# Substitutions in a minibinder against SecB

The target was the protein-export chaperone SecB from Gammaproteobacteria.

Target sequence: MNIQIKGSVLDFFKLEKSNWVDESLSDDKCNGELSFGFTPEFYDDSKAYDIVFNMKFNHREGIEFTMMYRAQFITDDVITDEFKESPFVFVNSPAIAYPFLRAYVSNVLLMSGYEPMMLPTINFQKLYKDKQAKDKMSSNTL

Starting binder sequence: DDEEDYVALYDENGNYIAAYSIDEFVEEYGVDLDDPWNLIVLMSDGEIYYKFYDADGNVYYFPILTKDELEELLEEQ

Predicted complex (target, then binder):
Amino acid sequence: MNIQIKGSVLDFFKLEKSNWVDESLSDDKCNGELSFGFTPEFYDDSKAYDIVFNMKFNHREGIEFTMMYRAQFITDDVITDEFKESPFVFVNSPAIAYPFLRAYVSNVLLMSGYEPMMLPTINFQKLYKDKQAKDKMSSNTL
Amino acid sequence: DDEEDYVALYDENGNYIAAYSIDEFVEEYGVDLDDPWNLIVLMSDGEIYYKFYDADGNVYYFPILTKDELEELLEEQ
Repeated sequence: MNIQIKGSVLDFFKLEKSNWVDESLSDDKCNGELSFGFTPEFYDDSKAYDIVFNMKFNHREGIEFTMMYRAQFITDDVITDEFKESPFVFVNSPAIAYPFLRAYVSNVLLMSGYEPMMLPTINFQKLYKDKQAKDKMSSNTL
Repeated sequence: DDEEDYVALYDENGNYIAAYSIDEFVEEYGVDLDDPWNLIVLMSDGEIYYKFYDADGNVYYFPILTKDELEELLEEQ
């Protein structure tokens, strides 16, 4: 099975100035934390799927950054149920897309008048292992 | 499929509290592991944690670990 990133679209972003009074009242304003996730989206009888990233963090210049970024993929063969839960989807796809997301975040900050920043490297294999551990808890039938 | 997974629990200041099997952790704290916004990545080094709040509003952090990863982590404590 071969996968290829075909394109990407920005579904949504928001830059919102933080109220510094609210910042002083909230523990969620811990510097250096990125709220991060991604969701695969599949389509019936298609050799195409998307990886939709959601992210949020507080930039040190007093803004909250939120983004939904859609990476578009194609396959060379039929997408099976096994493929939908495979490392191709949960490891390779987000790893291929992530450098583009990193660049986009830095560019949006820069073009908006804020200091650009680099998102950290993310271990998508570790996230997949975590998902498998969570799935064991959620899918227990007996 | 019977391989156990573990949690290492930390307080809001990053102090290690304890380790649990996932089953023990969920039972003890009632955490929803499927909350999509629990995932936290540290900007400084990309370390992966999950976050939850207790009934009093205190924040806690925990990685999910294999047995080998937990043993390695405990050697560093």

All structures and binding outcomes here were computed rather than measured, so they may be mistaken.

## 1. L42Q and Y61Q

The starting binder served as the first reference. Its strand residue Leu42 grazed target Gly32, Glu33 and Pro120, while its Tyr61 lay against Glu33 and hydrogen-bonded to it. Predicted affinity decreased sharply, and no reliable complex emerged. Losing the tyrosine's interactions may have mattered, but either substitution could have been responsible.

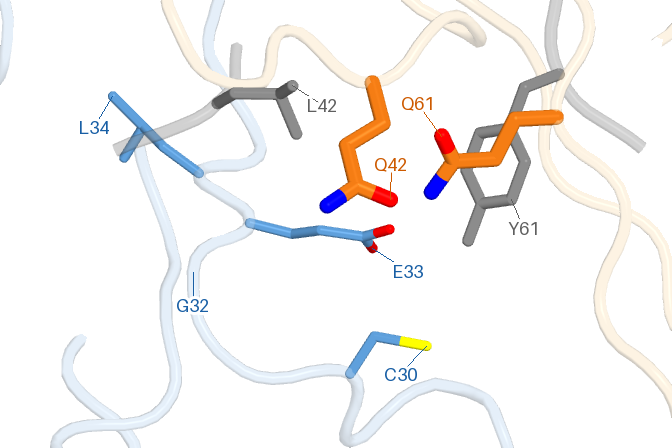
L42Q and Y61Q overlaid on the reference pose, with old side chains gray, new ones orange, and target Cys30, Gly32, Glu33 and Leu34 blue. In every panel, a dashed line is a polar contact in that particular model; the description keeps to bonds found in a majority of the models.

## 2. I40V and V41I

In the binder's third strand, Ile40 touched target Glu33 and Ser35. Its neighbor Val41 paired backbones with target Leu34 and contacted Ile122. Predicted binding was essentially unchanged, and the reference stayed. Val40 kept only Glu33, while Ile41 added target Phe36, whose backbone hydrogen bond to binder Leu39 disappeared. Gains and losses may have cancelled.

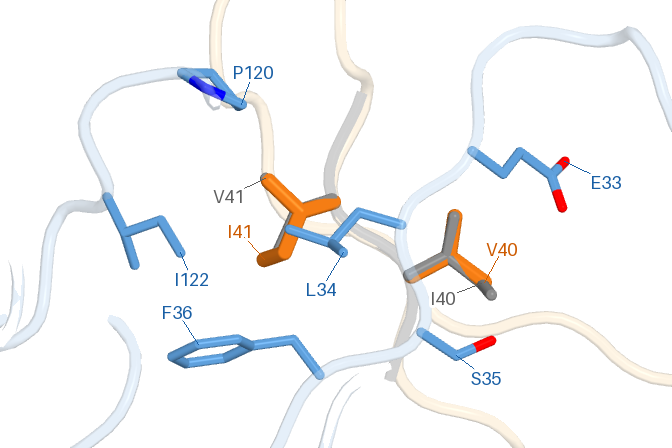
I40V and V41I with target Glu33, Leu34, Ser35, Phe36 and Ile122.

## 3. L39F and L65R

Binder Leu39 paired with the backbone of target Phe36 and nestled against Phe36 and Leu127. Leu65, in a binder loop, brushed target Lys126. This design was a poorer predicted binder. Phe39 made only glancing contacts, and Arg65 sat near Lys126, which lost its salt bridge to binder Glu69. Both a poorly fitting ring and repulsion between positive charges were plausible causes.

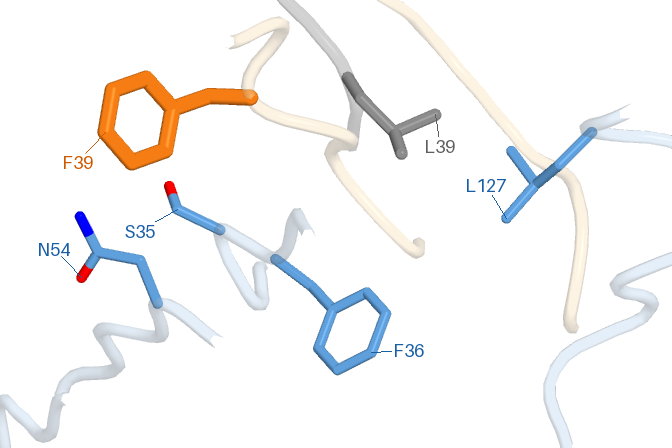
L39F with target Ser35, Phe36, Asn54 and Leu127.

## 4. M43D and I64K

Both positions lay in binder loops. Met43 made a backbone hydrogen bond with target Gly32 and reached Leu34, Phe57 and Leu119. Ile64 touched target Asp130 and Lys134, its backbone bonding to Lys126. Predicted binding was far weaker, with no dependable placement. Burying aspartate among hydrophobic residues would probably be costly, although Lys64 may also have contributed.

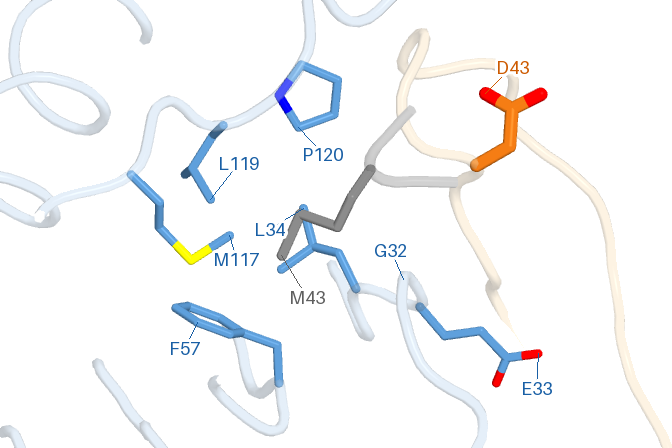
M43D overlaid on the reference pose near target Gly32, Leu34, Phe57 and Leu119.

## 5. L39F and I48W

Binder Leu39 and Ile48, on the third and fourth strands, both touched target Leu127, with Leu39 also meeting Phe36 and Ile48 meeting Lys126. The design came out far behind in the prediction. Its binding geometry was uncertain, but two larger rings may have crowded a surface suited to aliphatic side chains.

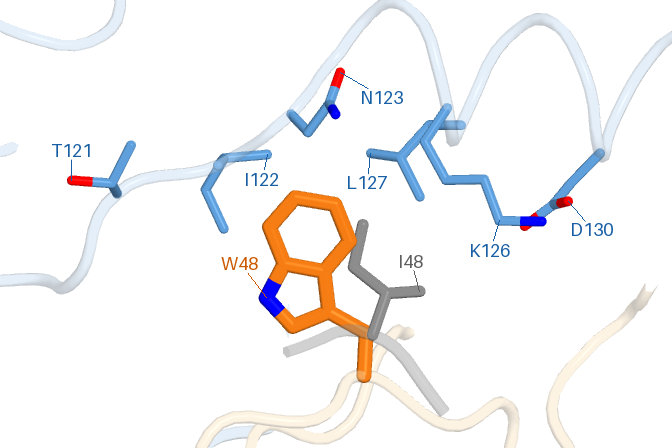
I48W with target Asn123, Lys126, Leu127 and Asp130.

## 6. L42I and L65P

Binder Leu42 only skimmed target Gly32, Glu33 and Pro120, as Leu65 did target Lys126. A large decrease in predicted affinity followed, leaving no trustworthy complex. Such light contacts did not explain it. Proline might have distorted the loop beside binder Ile64, or isoleucine's branching might have fitted poorly.

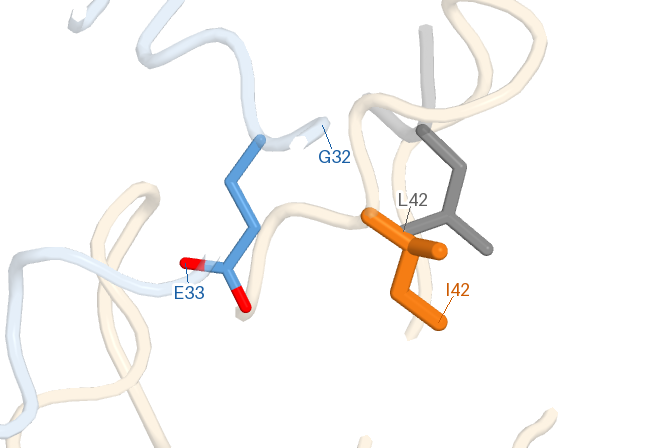
L42I overlaid on the reference pose beside target Gly32 and Glu33.

## 7. L33Y and K51D

The binder's loop residue Leu33 rested on target Lys134, and its strand residue Lys51 formed a salt bridge with target Glu33. The result was a much poorer predicted binder that could not be placed reliably. Charge reversal likely turned attraction to Glu33 into repulsion, though the tyrosine's effect was not separated.

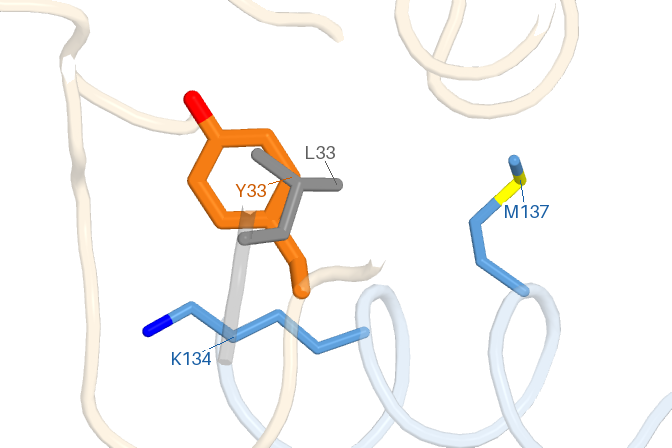
L33Y overlaid on the reference pose near target Lys134 and Met137.

## 8. L33Q and I64K

Binder Leu33 and Ile64 both lay against Lys134 on the target helix, and Ile64 also engaged Asp130 and Lys126. Predicted affinity decreased greatly, and the modelled arrangement was unreliable. Lysine's long hydrocarbon stem can support nonpolar packing, so the polar replacements may have spoiled that packing on Lys134 while adding a like charge nearby.

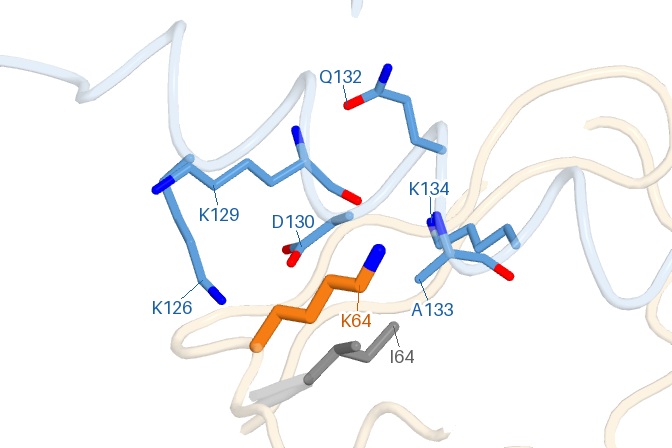
I64K overlaid on the reference pose with target Lys126, Lys129, Asp130 and Lys134.

## 9. I64R and L65E

Binder Ile64 contacted target Lys126, Asp130 and Lys134, whereas Leu65 scarcely reached Lys126. In the prediction this pair fell far behind, without a credible complex. Glutamate could in principle have attracted Lys126, but the result resembled both designs containing I64K. This suggested, without isolating the effect, that positive charge at position 64 did not suit the lysine-rich helix.

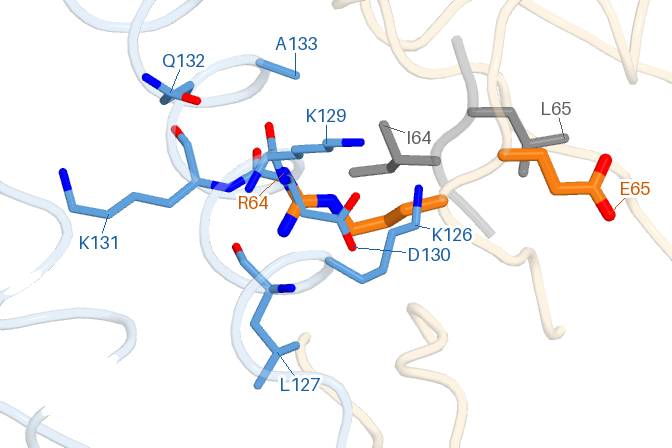
I64R and L65E overlaid on the reference pose by target Lys126, Lys129 and Asp130.

## 10. L39M and I64L

Binder Leu39 sat against target Phe36 and Leu127, and Ile64 against target Asp130 and Lys134. Predicted binding was weaker. Leu64 preserved the old contacts, while Met39 kept its packing without the backbone bond to Phe36. Elsewhere, binder Met43 lost target Phe57 and Leu119, and binder Asp5 lost its salt bridge to Lys136. Even these conservative substitutions may have shifted how the binder sat.

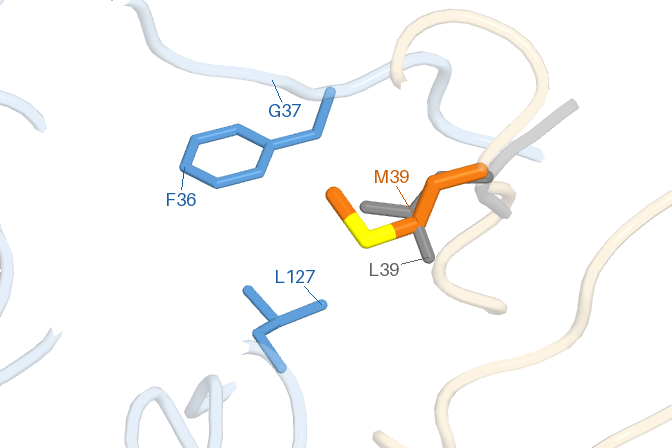
L39M with target Phe36, Gly37 and Leu127.

## 11. L42V and D45I

Binder Leu42 lightly touched target Gly32, Glu33 and Pro120, and the binder's loop residue Asp45 had no consistent target partner. Predicted binding became much weaker, with no well-defined complex. Direct contacts offered little explanation. Replacing Leu42 had again accompanied a large loss, hinting at a structural role, but always alongside another substitution.

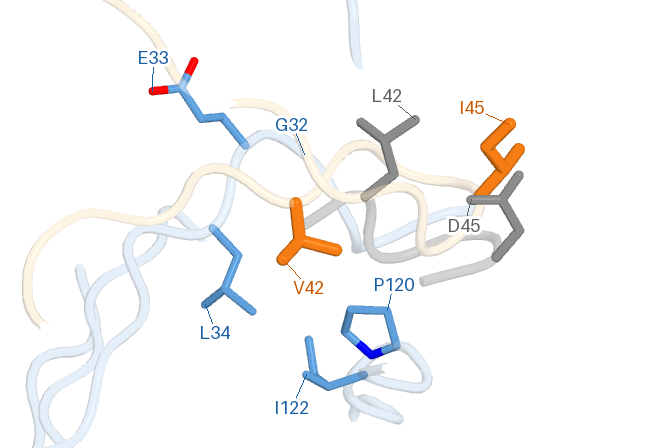
L42V and D45I with target Gly32, Glu33, Leu34, Pro120 and Ile122.

## 12. I22M and I40V

Ile22, in the binder's first helix, just reached target Ala133 and Met137, while binder Ile40 contacted target Glu33 and Ser35. Predicted affinity increased, and this design became the reference. Met22 settled against Ala133 and Met137, and Val40 retained only Glu33. Methionine's longer reach plausibly improved the packing, though neither substitution was tested alone.

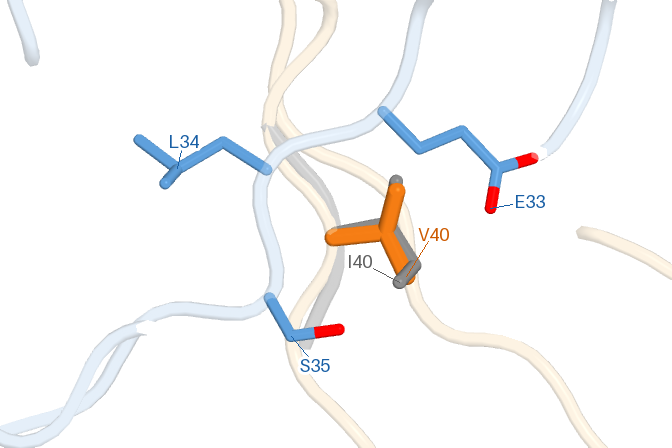
I40V with target Glu33, Leu34 and Ser35.

## 13. E12K and Y16F

Glu12 and Tyr16 were binder loop residues without lasting target contacts. The prediction put this design about level with the new reference, which was retained. Neither Lys12 nor Phe16 engaged SecB, probably explaining why reversing a charge and removing a hydroxyl mattered so little.

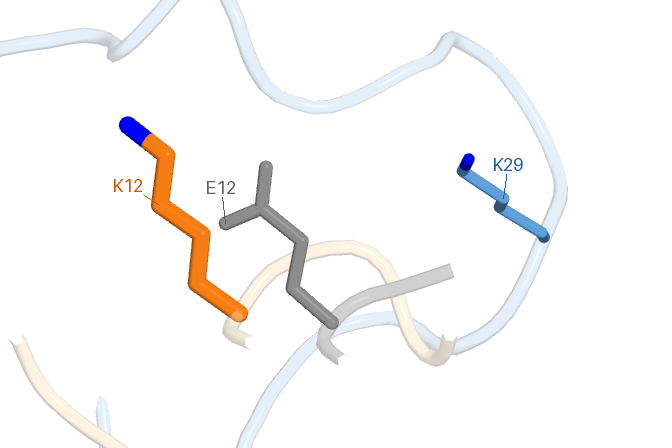
E12K with target Lys29.

## 14. W37Q and Y53T

The binder's loop residue Trp37 had touched target Ser35 and Asn54 at the start, but in the current reference neither it nor strand residue Tyr53 held a steady contact. The design came out ahead in the prediction and was carried forward as the reference. Gln37 and Thr53 also lacked stable target partners, so the contacts left the gain unexplained.

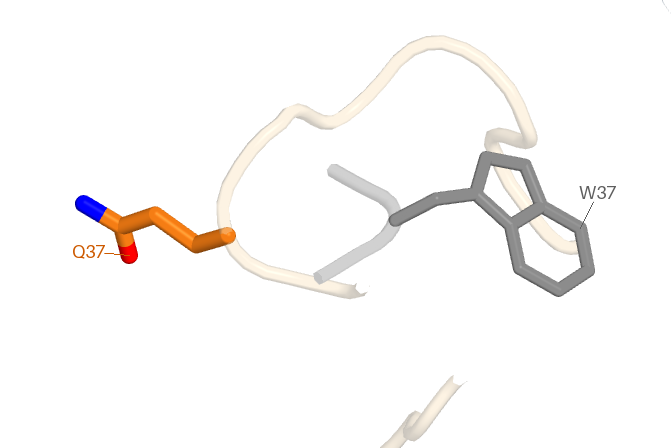
W37Q with the earlier binder overlaid on the new pose and no target residue close enough to draw.

## 15. N38E and I48Q

Binder Asn38, in a loop, had no regular target contact, whereas Ile48 lay against target Asn123, Lys126 and Leu127. Predicted affinity decreased. Glu38 hydrogen-bonded to target Ser35, and Gln48 bonded to the Asn123 backbone but left Lys126 and Leu127. More hydrogen bonds appeared elsewhere, while binder Met22 lost target Ala133 and binder Val26 lost Met137. The added polar contacts apparently did not repay the lost hydrophobic packing.

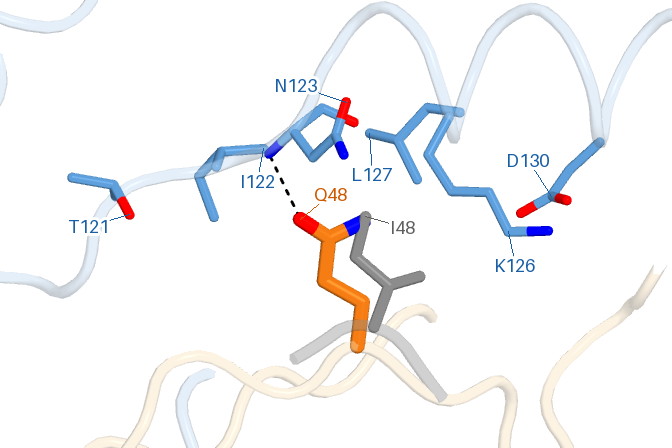
I48Q with target Asn123, Lys126 and Leu127.

## 16. D5Y and S44E

In the binder's loops, Asp5 touched target Ala133 and formed a salt bridge with Lys136, while Ser44 grazed target Asn31. Predicted affinity hardly moved, and the reference stood. Tyr5 kept Ala133 without the salt bridge, and Glu44 found no steady partner. That bridge therefore seemed dispensable, as exposed ion pairs often are.

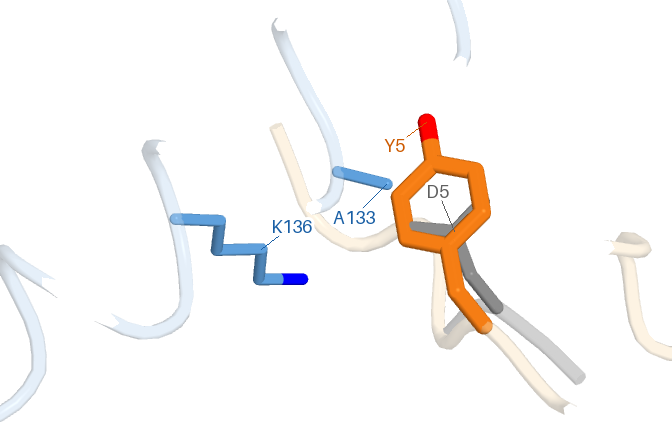
D5Y with target Ala133 and Lys136.

## 17. G46A and Y50F

On the binder's fourth strand, Gly46 brushed target Pro120 and Thr121. Binder Tyr50 lay against target Asp130 and Lys134 and hydrogen-bonded to Asp130. This was a far poorer predicted binder, with no convincing placement. Phenylalanine lacks the hydroxyl for that bond, and alanine might have crowded a site suited to glycine, so either could have caused the loss.

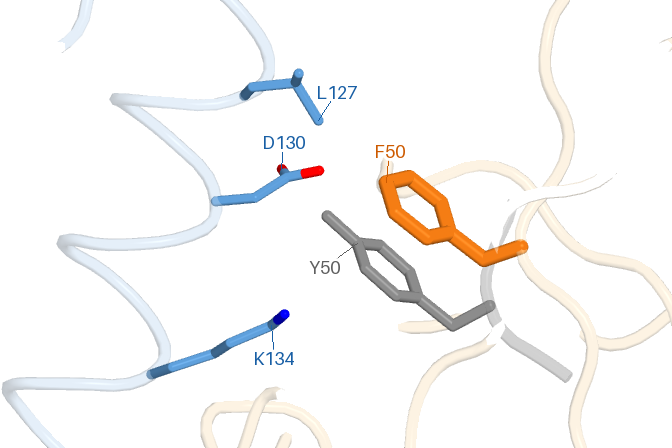
Y50F overlaid on the reference pose with target Leu127, Asp130 and Lys134.

## 18. E12K and K67R

Neither Glu12, in a binder loop, nor Lys67, in its second helix, consistently touched SecB. Predicted binding stayed about the same, and the substitutions were not kept. Lys12 only grazed target Lys29 and Arg67 made no lasting contact, suggesting that both positions were peripheral.

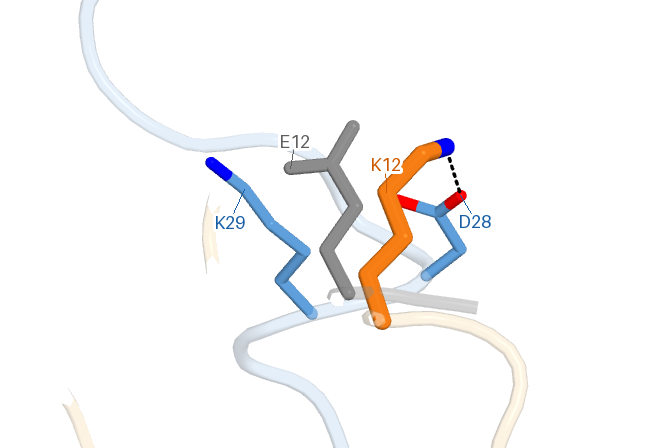
E12K with target Asp28 and Lys29.

## What the predictions favored

Design 14 was the best overall, carrying I22M, W37Q, I40V and Y53T. Its predicted binding was stronger than the starting binder's, and its interface was modelled with confidence.

Final binder sequence: DDEEDYVALYDENGNYIAAYSMDEFVEEYGVDLDDPQNLVVLMSDGEIYYKFTDADGNVYYFPILTKDELEELLEEQ

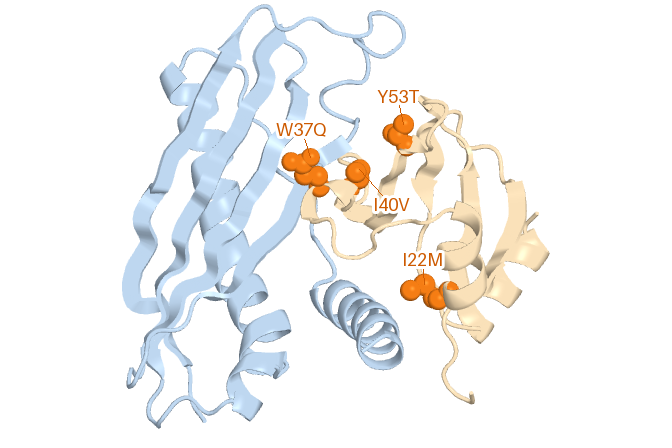
The final complex, with SecB pale blue, the binder pale orange and side chains that differ from the start as orange spheres.

Because substitutions came in pairs, preferences at single positions remained inferences. Along the target strand, the predictions favored backbone pairing from binder Val41 and Met43 to target Leu34 and Gly32, with the hydrophobic Met43 reaching Phe57, Met117 and Leu119. Target Glu33 was suited by a positive charge at binder position 51 and a hydrogen-bonding tyrosine at 61.

Along the target helix, they favored aliphatic binder residues: Leu39 and Ile48 against Leu127, and Leu33 and Ile64 against Lys134. They also favored binder Met22 reaching Ala133 and Met137, Tyr50 bonding to Asp130, and an acidic Glu69 facing Lys126 and Lys129.

The predictions argued against positive charge at binder positions 64 and 65, negative charge at 43 and 51, large rings at 39 and 48, and trading hydrophobic packing for hydrogen bonds. Keeping binder Leu42 and Gly46 also looked prudent, however little they touched the target.